The surface this binder covers on its target, Lin1299 protein, is mostly helical. It offers acidic side chains, a greasy patch of leucines, and a loop carrying a tryptophan. Against it lies a minibinder of 67 residues, which makes its contacts through two helices. Everything that follows, structures and outcomes alike, is computed by a structure prediction model; no experiment has tested it.

Target, Lin1299 protein (possibly one domain of it): MTSKQKEFIDQLLLEKEWELTNDLQSYNDGEVTQEVAANIIEYLISCDDTANAAAIRVEMMNRMTDRQKNFITELLSEKIWKTTSEIEIFLSSNNTEVDKYTASVIIEYLLSCKNKYNLAI
Binder, starting design: SSAAERRRRKLAAKNMKKLIKLVKKNRSKLSIKKLKMISQAITRDGLDSEEGFQKTVDVLKELAASN

Predicted complex (target, then binder):
């Protein structure tokens, strides 16, 4: 078992709803092989998140990042675009409803748009 | 308010990393049953405040000191 596997197993044991298995009992009683540790990791990843860990992950991973928000804002200023339902949600006063997936859809659409060039000085 | 929420989530993630390090430091004293009790304390007290974090640290220390 590598030190990275051990650290990850201990982290997952704190964040997941798990049940005692024979492999976890062996892990608790001593060091296990890298293969057994990999099996434990695979099992624990398949487990549901605890309520607190799930809330943190959903909030951190689902919400549009500040980088995505700033990039969309920049692209909206630089591109010739048409309003989509995703852009409508972004422009609304309730930006908290834009998730990372919706932000990625907006970004990919805007990247496909032609640039707005202001050649007048 | 949105900035405050991001700061609380960052604090929770930072405190989770600190707890993982404390578990690593005390690992020989903590059975996986005791790790589950620490996980339950995390859910109960939350990690998005220093008060909730310290309560969970206190639980960890008590479990590490017990049989």
């Amino acid at each position: 078992m590598t030190s990275k596997q051990k650290e990850f197993i201990d982290q997952l044991l704190l964040e997941k709803e798990w049940e005692l298995t024979n492999d976890l009992q062996s892990y608790n009683d001593g060091e296990v092989t890298q293969e057994v540790a990999a099996n434990i990791i695979e099992y624990l990843i398949s487990c549901d998140d605890t309520a607190n860990a799930a809330a943190i992950r959903v909030e951190m991973m689902n919400r549009m990042t500040d980088r995505q928000k700033n990039f969309i804002t920049e692209l909206l200023s630089e591109k010739i675009w048409k309003t989509t339902s995703e852009i409508e949600i972004f422009l609304s006063s309730n930006n908290t409803e834009v998730d990372k997936y919706t932000a990625s859809v907006i970004i990919e659409y805007l990247l496909s748009c032609k640039n707005k060039y202001n050649l007048a000085i | 308010s949105s900035a405050a929420e991001r700061r609380r989530r960052k604090l929770a993630a930072k405190n989770m990393k600190k707890l993982i390090k404390l578990v690593k430091k005390n690992r020989s004293k903590l059975s996986i049953k005791k790790l589950k009790m620490i996980s339950q304390a995390i859910t109960r007290d939350g990690l998005d405040s220093e008060e909730g974090f310290q309560k969970t640290v206190d639980v960890l220390k008590e479990l590490a000191a017990s049989n």

How does the starting design hold on, according to the model? On the binder's helix 1, Arg9 lies against target Glu59, Ile20 against Gln11, and Lys24 and Arg27 form salt bridges with Glu7 and Asp10. On helix 2, Leu35 and Ile38 meet Leu13 and Leu14, Ile32 sits among Trp18, Leu24 and Asn28, and Lys36 and Ser39 hydrogen-bond to the target's backbone. Ile42 rests on Asn52. This design is the first baseline; a variant replaces it only if predicted to bind better.

Consider Met16→Asn/Leu35→Ile, one mutation on each binder helix. Does the pair raise, lower, or preserve binding to the target?

Result: Raises it, by prediction. Met16 makes only slight contact with target Glu15, whereas Asn16 hydrogen-bonds to Glu15 and lies against Ile56. Leu35 rests on Leu13; Ile35 reaches both Leu13 and Leu14. Polarity beside an acid and a greasy side chain among leucines both plausibly help, but the mutations arrive together, so neither earns the credit alone. Both enter the new baseline.

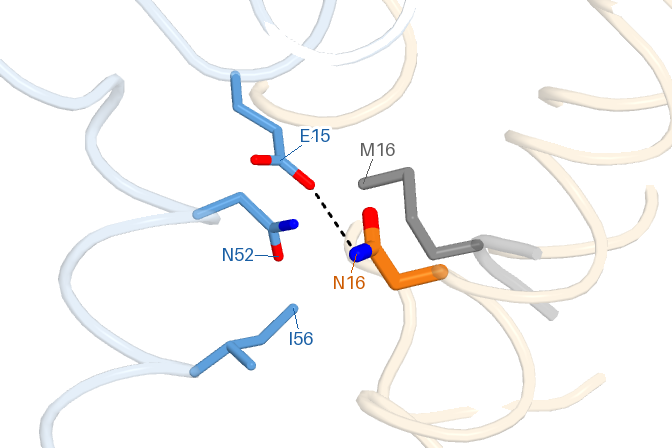
Met16→Asn, with the old side chain in gray, the new one in orange, and target residues Glu15, Asn52 and Ile56 in blue. These views use one predicted model apiece and draw its polar contacts as dashes; some don't hold up in repeat predictions, and the text doesn't count them.

Now helix 1 again, one turn before Asn16. If we introduced Ala13→Val, should we expect the binder to improve?

Result: Yes, the model expects improvement. Ala13 has no steady contact with the target, while Val13 lies against Glu59. The cost is Asn16's hydrogen bond to Glu15, which disappears. A likely reason for the gain is size: valine has enough side chain to touch a surface that alanine leaves alone. Val13 joins Asn16 and Ile35 in the baseline.

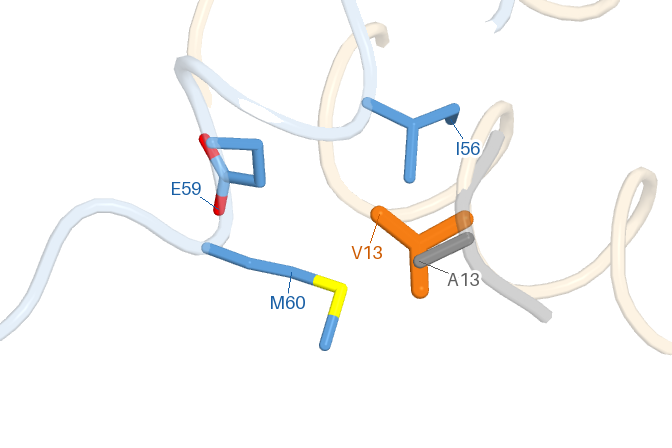
Ala13→Val, drawn with target residues Ile56, Glu59 and Met60.

Near the end of helix 2, Thr43 grazes target Thr50. For the Thr43→Leu variant, what is the direction of any change in binding to the target?

Result: Sharply downward: binding is predicted to deteriorate. Leu43 exchanges the faint touch on Thr50 for an equally faint one on Ala51, and Asn16 even regains its hydrogen bond to Glu15. Do these contacts explain so large a loss? They do not, and it is better to say so than to invent a cause. The baseline keeps Thr43.

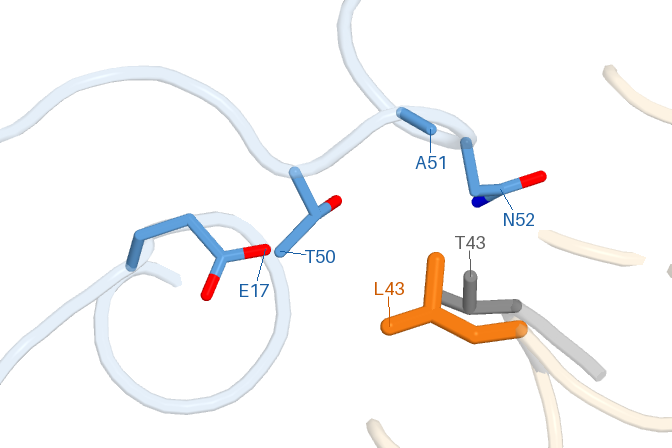
Thr43→Leu, drawn with target residues Glu17, Thr50, Ala51 and Asn52.

Return to position 35, where Ile35 lies across target Leu13 and Leu14. Verdict on Ile35→Ala?

Result: Strongly detrimental, in the model's view. The isoleucine's contacts with both leucines go, and the model cannot place Ala35 with confidence. Alanine probably offers too little greasy surface to fill this spot. Here the mutation stands alone, so the loss belongs to position 35. The baseline is unchanged.

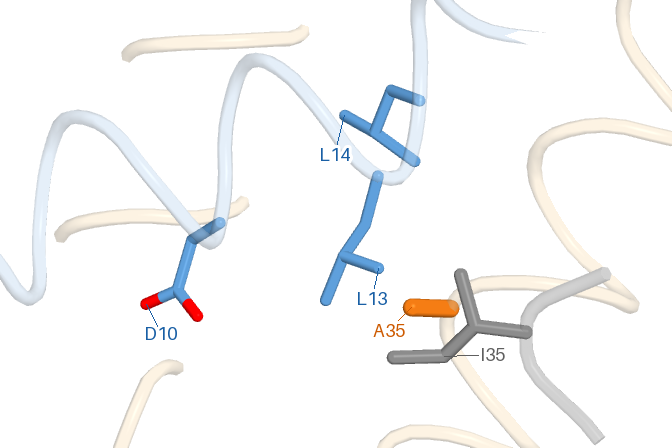
Ile35→Ala, drawn with target residues Asp10, Leu13 and Leu14.

At the far end of helix 1, Arg27 forms a salt bridge with target Asp10, though target Lys6, of like charge, is close by. Consider Arg27→Phe. Does it raise, lower, or preserve binding?

Result: Lowers it, and by a large predicted margin. Phe27 still lies against Asp10 but cannot form the salt bridge. Two other contacts vanish as well: Lys24's salt bridge with Glu7 and Leu47's contact with Asn52. The simplest inference is that an uncharged ring is a poor replacement for a positive charge beside an acid. Arg27 stays.

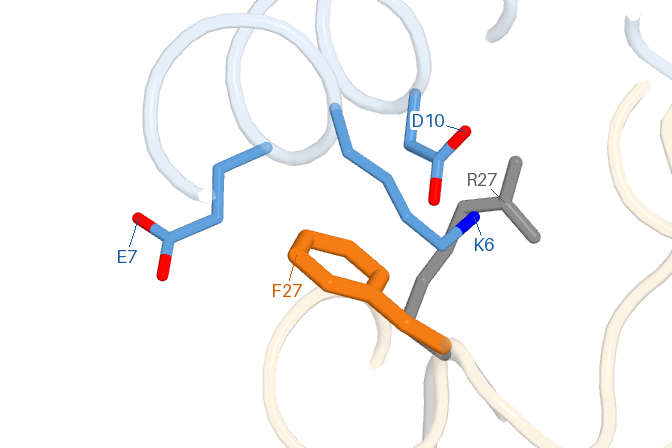
Arg27→Phe, with the old binder laid onto the new pose and target residues Lys6, Glu7 and Asp10 drawn.

What if the charge is reversed instead, so that position 27 might answer Lys6? If we introduced Arg27→Glu, should we expect the binder to improve?

Result: No, expect a steep decline, on the model's reading. Glu27 does lie against Lys6, but no salt bridge with it appears, and the new negative charge now sits close to Asp10. Losing an attraction and gaining a repulsion at the same acid plausibly accounts for the result. The baseline remains as it was.

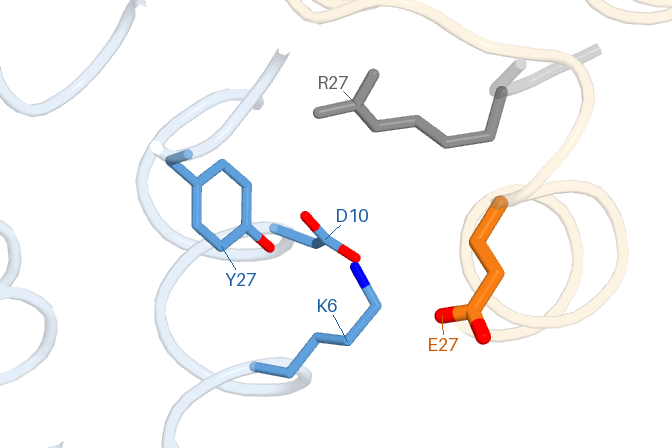
Arg27→Glu, drawn with target residues Lys6, Asp10 and Tyr27.

Next come two conservative mutations together, Lys10→Arg/Ile42→Leu, one on each helix. For this variant, which way does binding to the target go?

Result: Downward: binding is predicted to worsen, though less drastically than in the variant before. Neither Lys10 nor Arg10 finds a steady contact. Ile42 touches Leu14 and Asn52, while Leu42 keeps only Asn52. The lost leucine contact may matter, since the two side chains are equally greasy but differently shaped. Still, the pair is tested together, so the blame cannot be assigned. Neither mutation is kept.

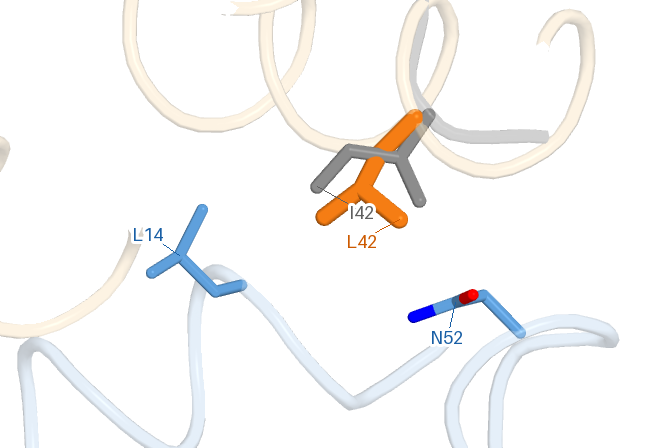
Ile42→Leu, one of the two mutations in this variant, drawn with target residues Leu14 and Asn52.

On helix 2, Lys36 lies against target Trp18 and its side chain hydrogen-bonds to that residue's backbone. Would a greasier partner suit a tryptophan better? Verdict on Lys36→Ile?

Result: Detrimental, and heavily so by prediction. The hydrogen bond disappears, and Ile36 has no reliably modelled position against the target. Isoleucine has no polar group with which to replace that bond, which is a reasonable explanation for the loss. Having an aromatic neighbor is not enough to make a greasy side chain welcome. Lys36 remains.

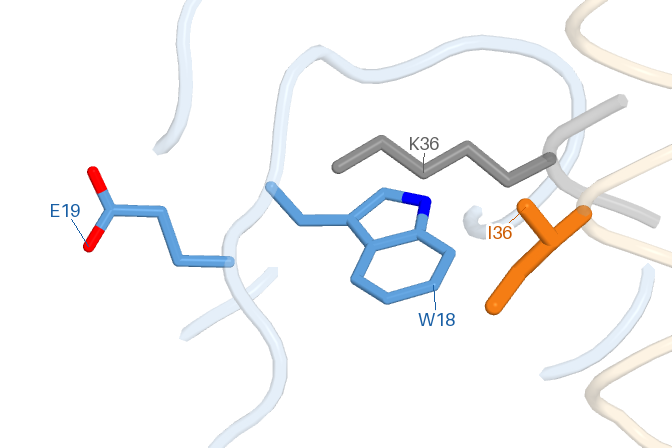
Lys36→Ile, drawn with target residues Trp18 and Glu19.

Toward the start of helix 1, Arg9 lies against target Glu59 and forms a salt bridge with it. Consider Arg9→Tyr. Does it raise, lower, or preserve binding to the target?

Result: Lowers it, with a large predicted loss. Tyr9 leaves Glu59 and settles against Ala55 instead. It gains a neighbor, but an uncharged ring cannot restore the salt bridge, and that is the likeliest reason for the decline. The baseline keeps Arg9.

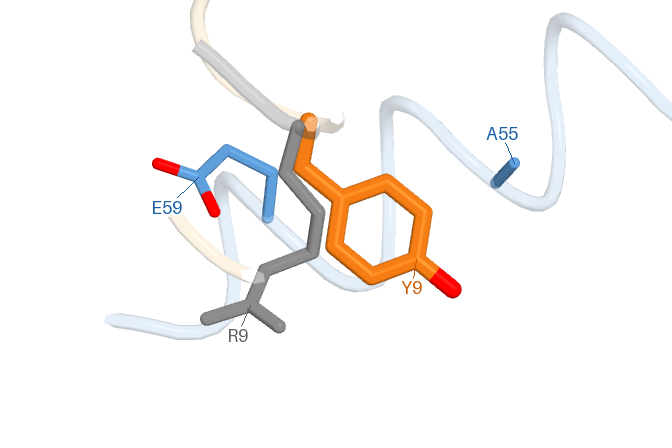
Arg9→Tyr, drawn with target residues Ala55 and Glu59.

Valine at position 13 is already in the baseline, resting on target Glu59. Would something larger do more? If we introduced Val13→Tyr, should we expect the binder to improve?

Result: No, the expected change is a marked decline. Tyr13 touches Ile56 and Met60, yet its contact with Glu59 is gone. On paper that is more greasy contact, so the contact list alone does not explain the outcome. One possibility is that tyrosine is simply too bulky for a space that valine fills. Val13 stays.

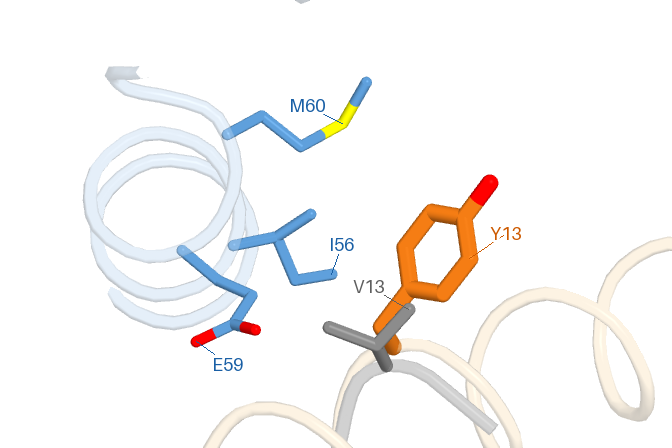
Val13→Tyr, drawn with target residues Ile56, Glu59 and Met60.

Two neighbors on helix 1 now change at once: Ile20→Gln/Arg27→Phe. What is the direction of any change in binding to the target?

Result: Far downward: binding deteriorates in the prediction. Ile20 loses its contact with target Gln11, and Arg27 loses its salt bridge with Asp10. Neither replacement is confidently placed. The missing charge at position 27 is a plausible contributor, as Arg27→Phe also does badly alone, but the share owed to Gln20 stays unknown. Both originals are retained.

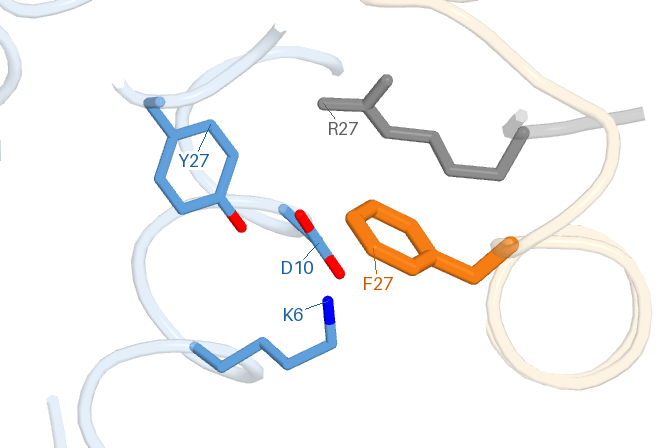
Arg27→Phe, as modelled alongside Ile20→Gln, drawn with target residues Lys6, Asp10 and Tyr27.

Positions 16 and 35 can be revisited as a pair, with Asn16 against target Ile56 and Ile35 against Leu13 and Leu14. Verdict on Asn16→Val/Ile35→Phe?

Result: Detrimental, by a wide predicted margin. All of those contacts are lost, with both new side chains left uncertain in the model. Phenylalanine is greasy enough for the leucines, so its larger, flat ring may fit poorly; valine gives up asparagine's polarity. Which matters more cannot be separated here. The baseline holds.

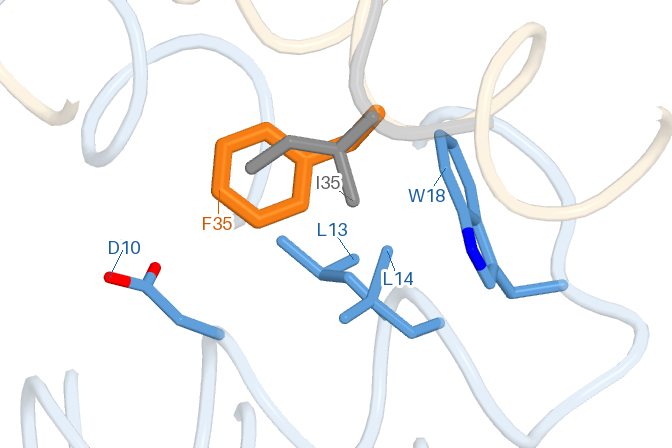
Ile35→Phe, as modelled alongside Asn16→Val, drawn with target residues Asp10, Leu13, Leu14 and Trp18.

Consider another double mutation on helix 1, Ile20→Ala/Arg27→Leu. Does it raise, lower, or preserve binding to the target?

Result: Lowers it, again with a large predicted drop. Ile20's contact with target Gln11 and Arg27's salt bridge with Asp10 both go, and the model settles on no dependable position for Ala20 or Leu27. Leucine, like phenylalanine, carries no charge to offer Asp10, which may be part of the story. The contribution of Ala20 cannot be isolated. Neither mutation goes forward.

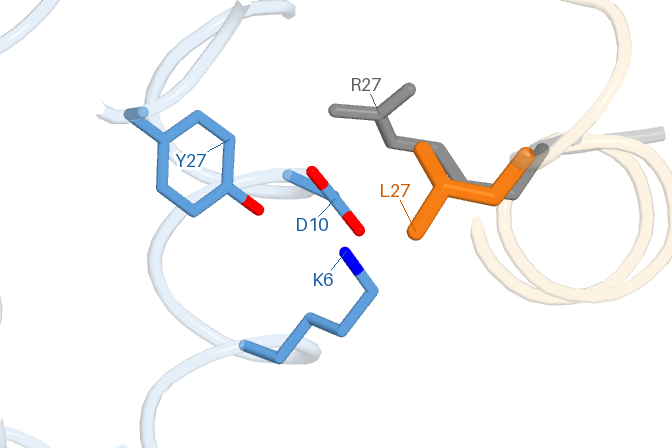
Arg27→Leu, as modelled alongside Ile20→Ala, drawn with target residues Lys6, Asp10 and Tyr27.

Lys10, on helix 1, has no steady contact with the target. If we introduced Lys10→His, should we expect the binder to improve?

Result: Yes, improvement is expected by the model. His10 hydrogen-bonds to target Glu59 and Arg63, lies against Thr96 and Glu97, and hydrogen-bonds through its side chain to the backbone of Glu97. Histidine's ring is both flat and polar, so it can plausibly pack and hydrogen-bond in the same place. His10 joins Val13, Asn16 and Ile35 in the new baseline.

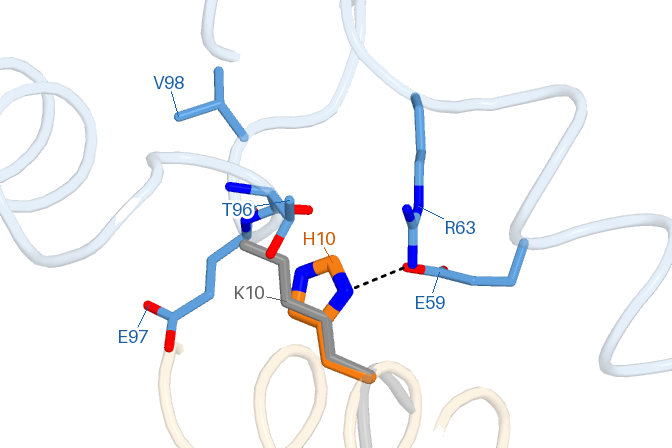
Lys10→His, with the old binder laid onto the new pose and target residues Glu59, Arg63, Thr96, Glu97 and Val98 drawn.

Can a polar but uncharged side chain serve beside Asp10? For the Arg27→Gln variant, which direction does binding take?

Result: Downward: binding is predicted to weaken, though not as severely as with phenylalanine or glutamate here. Gln27 touches target Lys6 and Asp10 but lacks the charge for a salt bridge, the probable root of the loss. Elsewhere, Lys24 loses its salt bridge with Glu7 and Val23 its contact with Leu14; Ile35 gains Asp10, while Lys17 comes close to like-charged Arg63. Arg27 is kept.

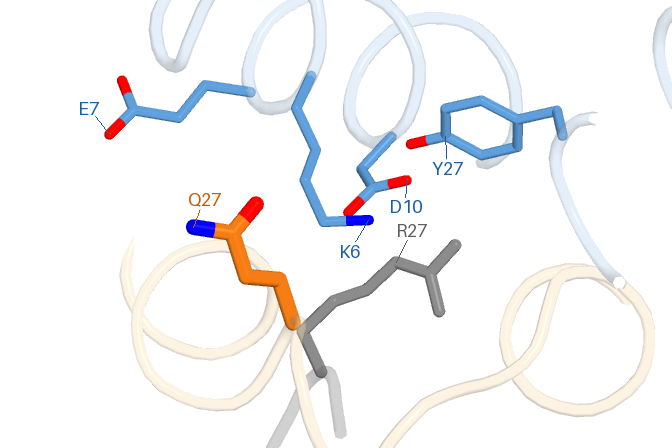
Arg27→Gln, drawn with target residues Lys6, Glu7, Asp10 and Tyr27.

On helix 2, Ser39 lies against target Leu14, and its side chain hydrogen-bonds to that residue's backbone. Verdict on Ser39→Gly?

Result: Detrimental, a plain predicted loss. Gly39 has no side chain to make the hydrogen bond and only grazes Leu14, which is the likely reason. On helix 1, Val13 also loses Ile56, and Asn16 loses a hydrogen bond to Asn52. Ser39 stays in the baseline.

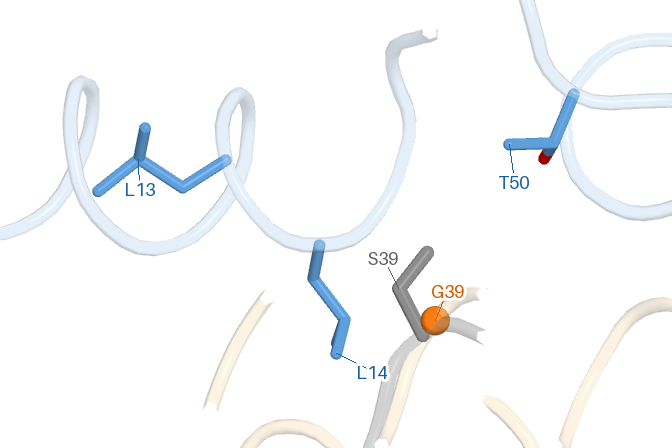
Ser39→Gly, drawn with target residues Leu13, Leu14 and Thr50.

The overall best is therefore the starting design with Lys10→His, Ala13→Val, Met16→Asn and Leu35→Ile. It is predicted to bind far better than the start, and its modelled interface is confident.

Binder, final design: SSAAERRRRHLAVKNNKKLIKLVKKNRSKLSIKKIKMISQAITRDGLDSEEGFQKTVDVLKELAASN

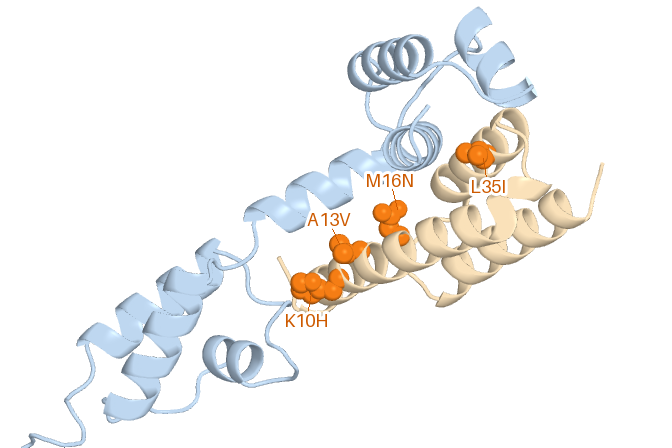
The whole final complex, with the target in pale blue, the binder in pale orange, and the side chains that differ from the start as orange spheres.

What, then, does this target want from a binder? The predictions favor positive charge opposite its acids: arginine at binder position 9 for Glu59 and at 27 for Asp10. All four replacements tried at 27 do worse, two of them only alongside a change at 20. Against Leu13 and Leu14, they favor a mid-sized greasy side chain at 35; alanine fails alone, and phenylalanine fails in a pair. At 13, valine does better than either alanine or tyrosine, so modest bulk looks best.

Polar side chains matter too. Lysine at 36 and serine at 39 reach the target's backbone, and histidine at 10 links Glu59, Arg63 and the loop at Thr96 and Glu97. Asparagine at 16 looks useful, but it was only ever tested with a change at 35. Isoleucine at 20 and 42 is best kept for now, though neither was tested alone. Avoid removing charge beside the acids, trading backbone hydrogen bonds for grease, or assuming that more contact means better binding. Leave threonine at 43, even though the contacts do not say why.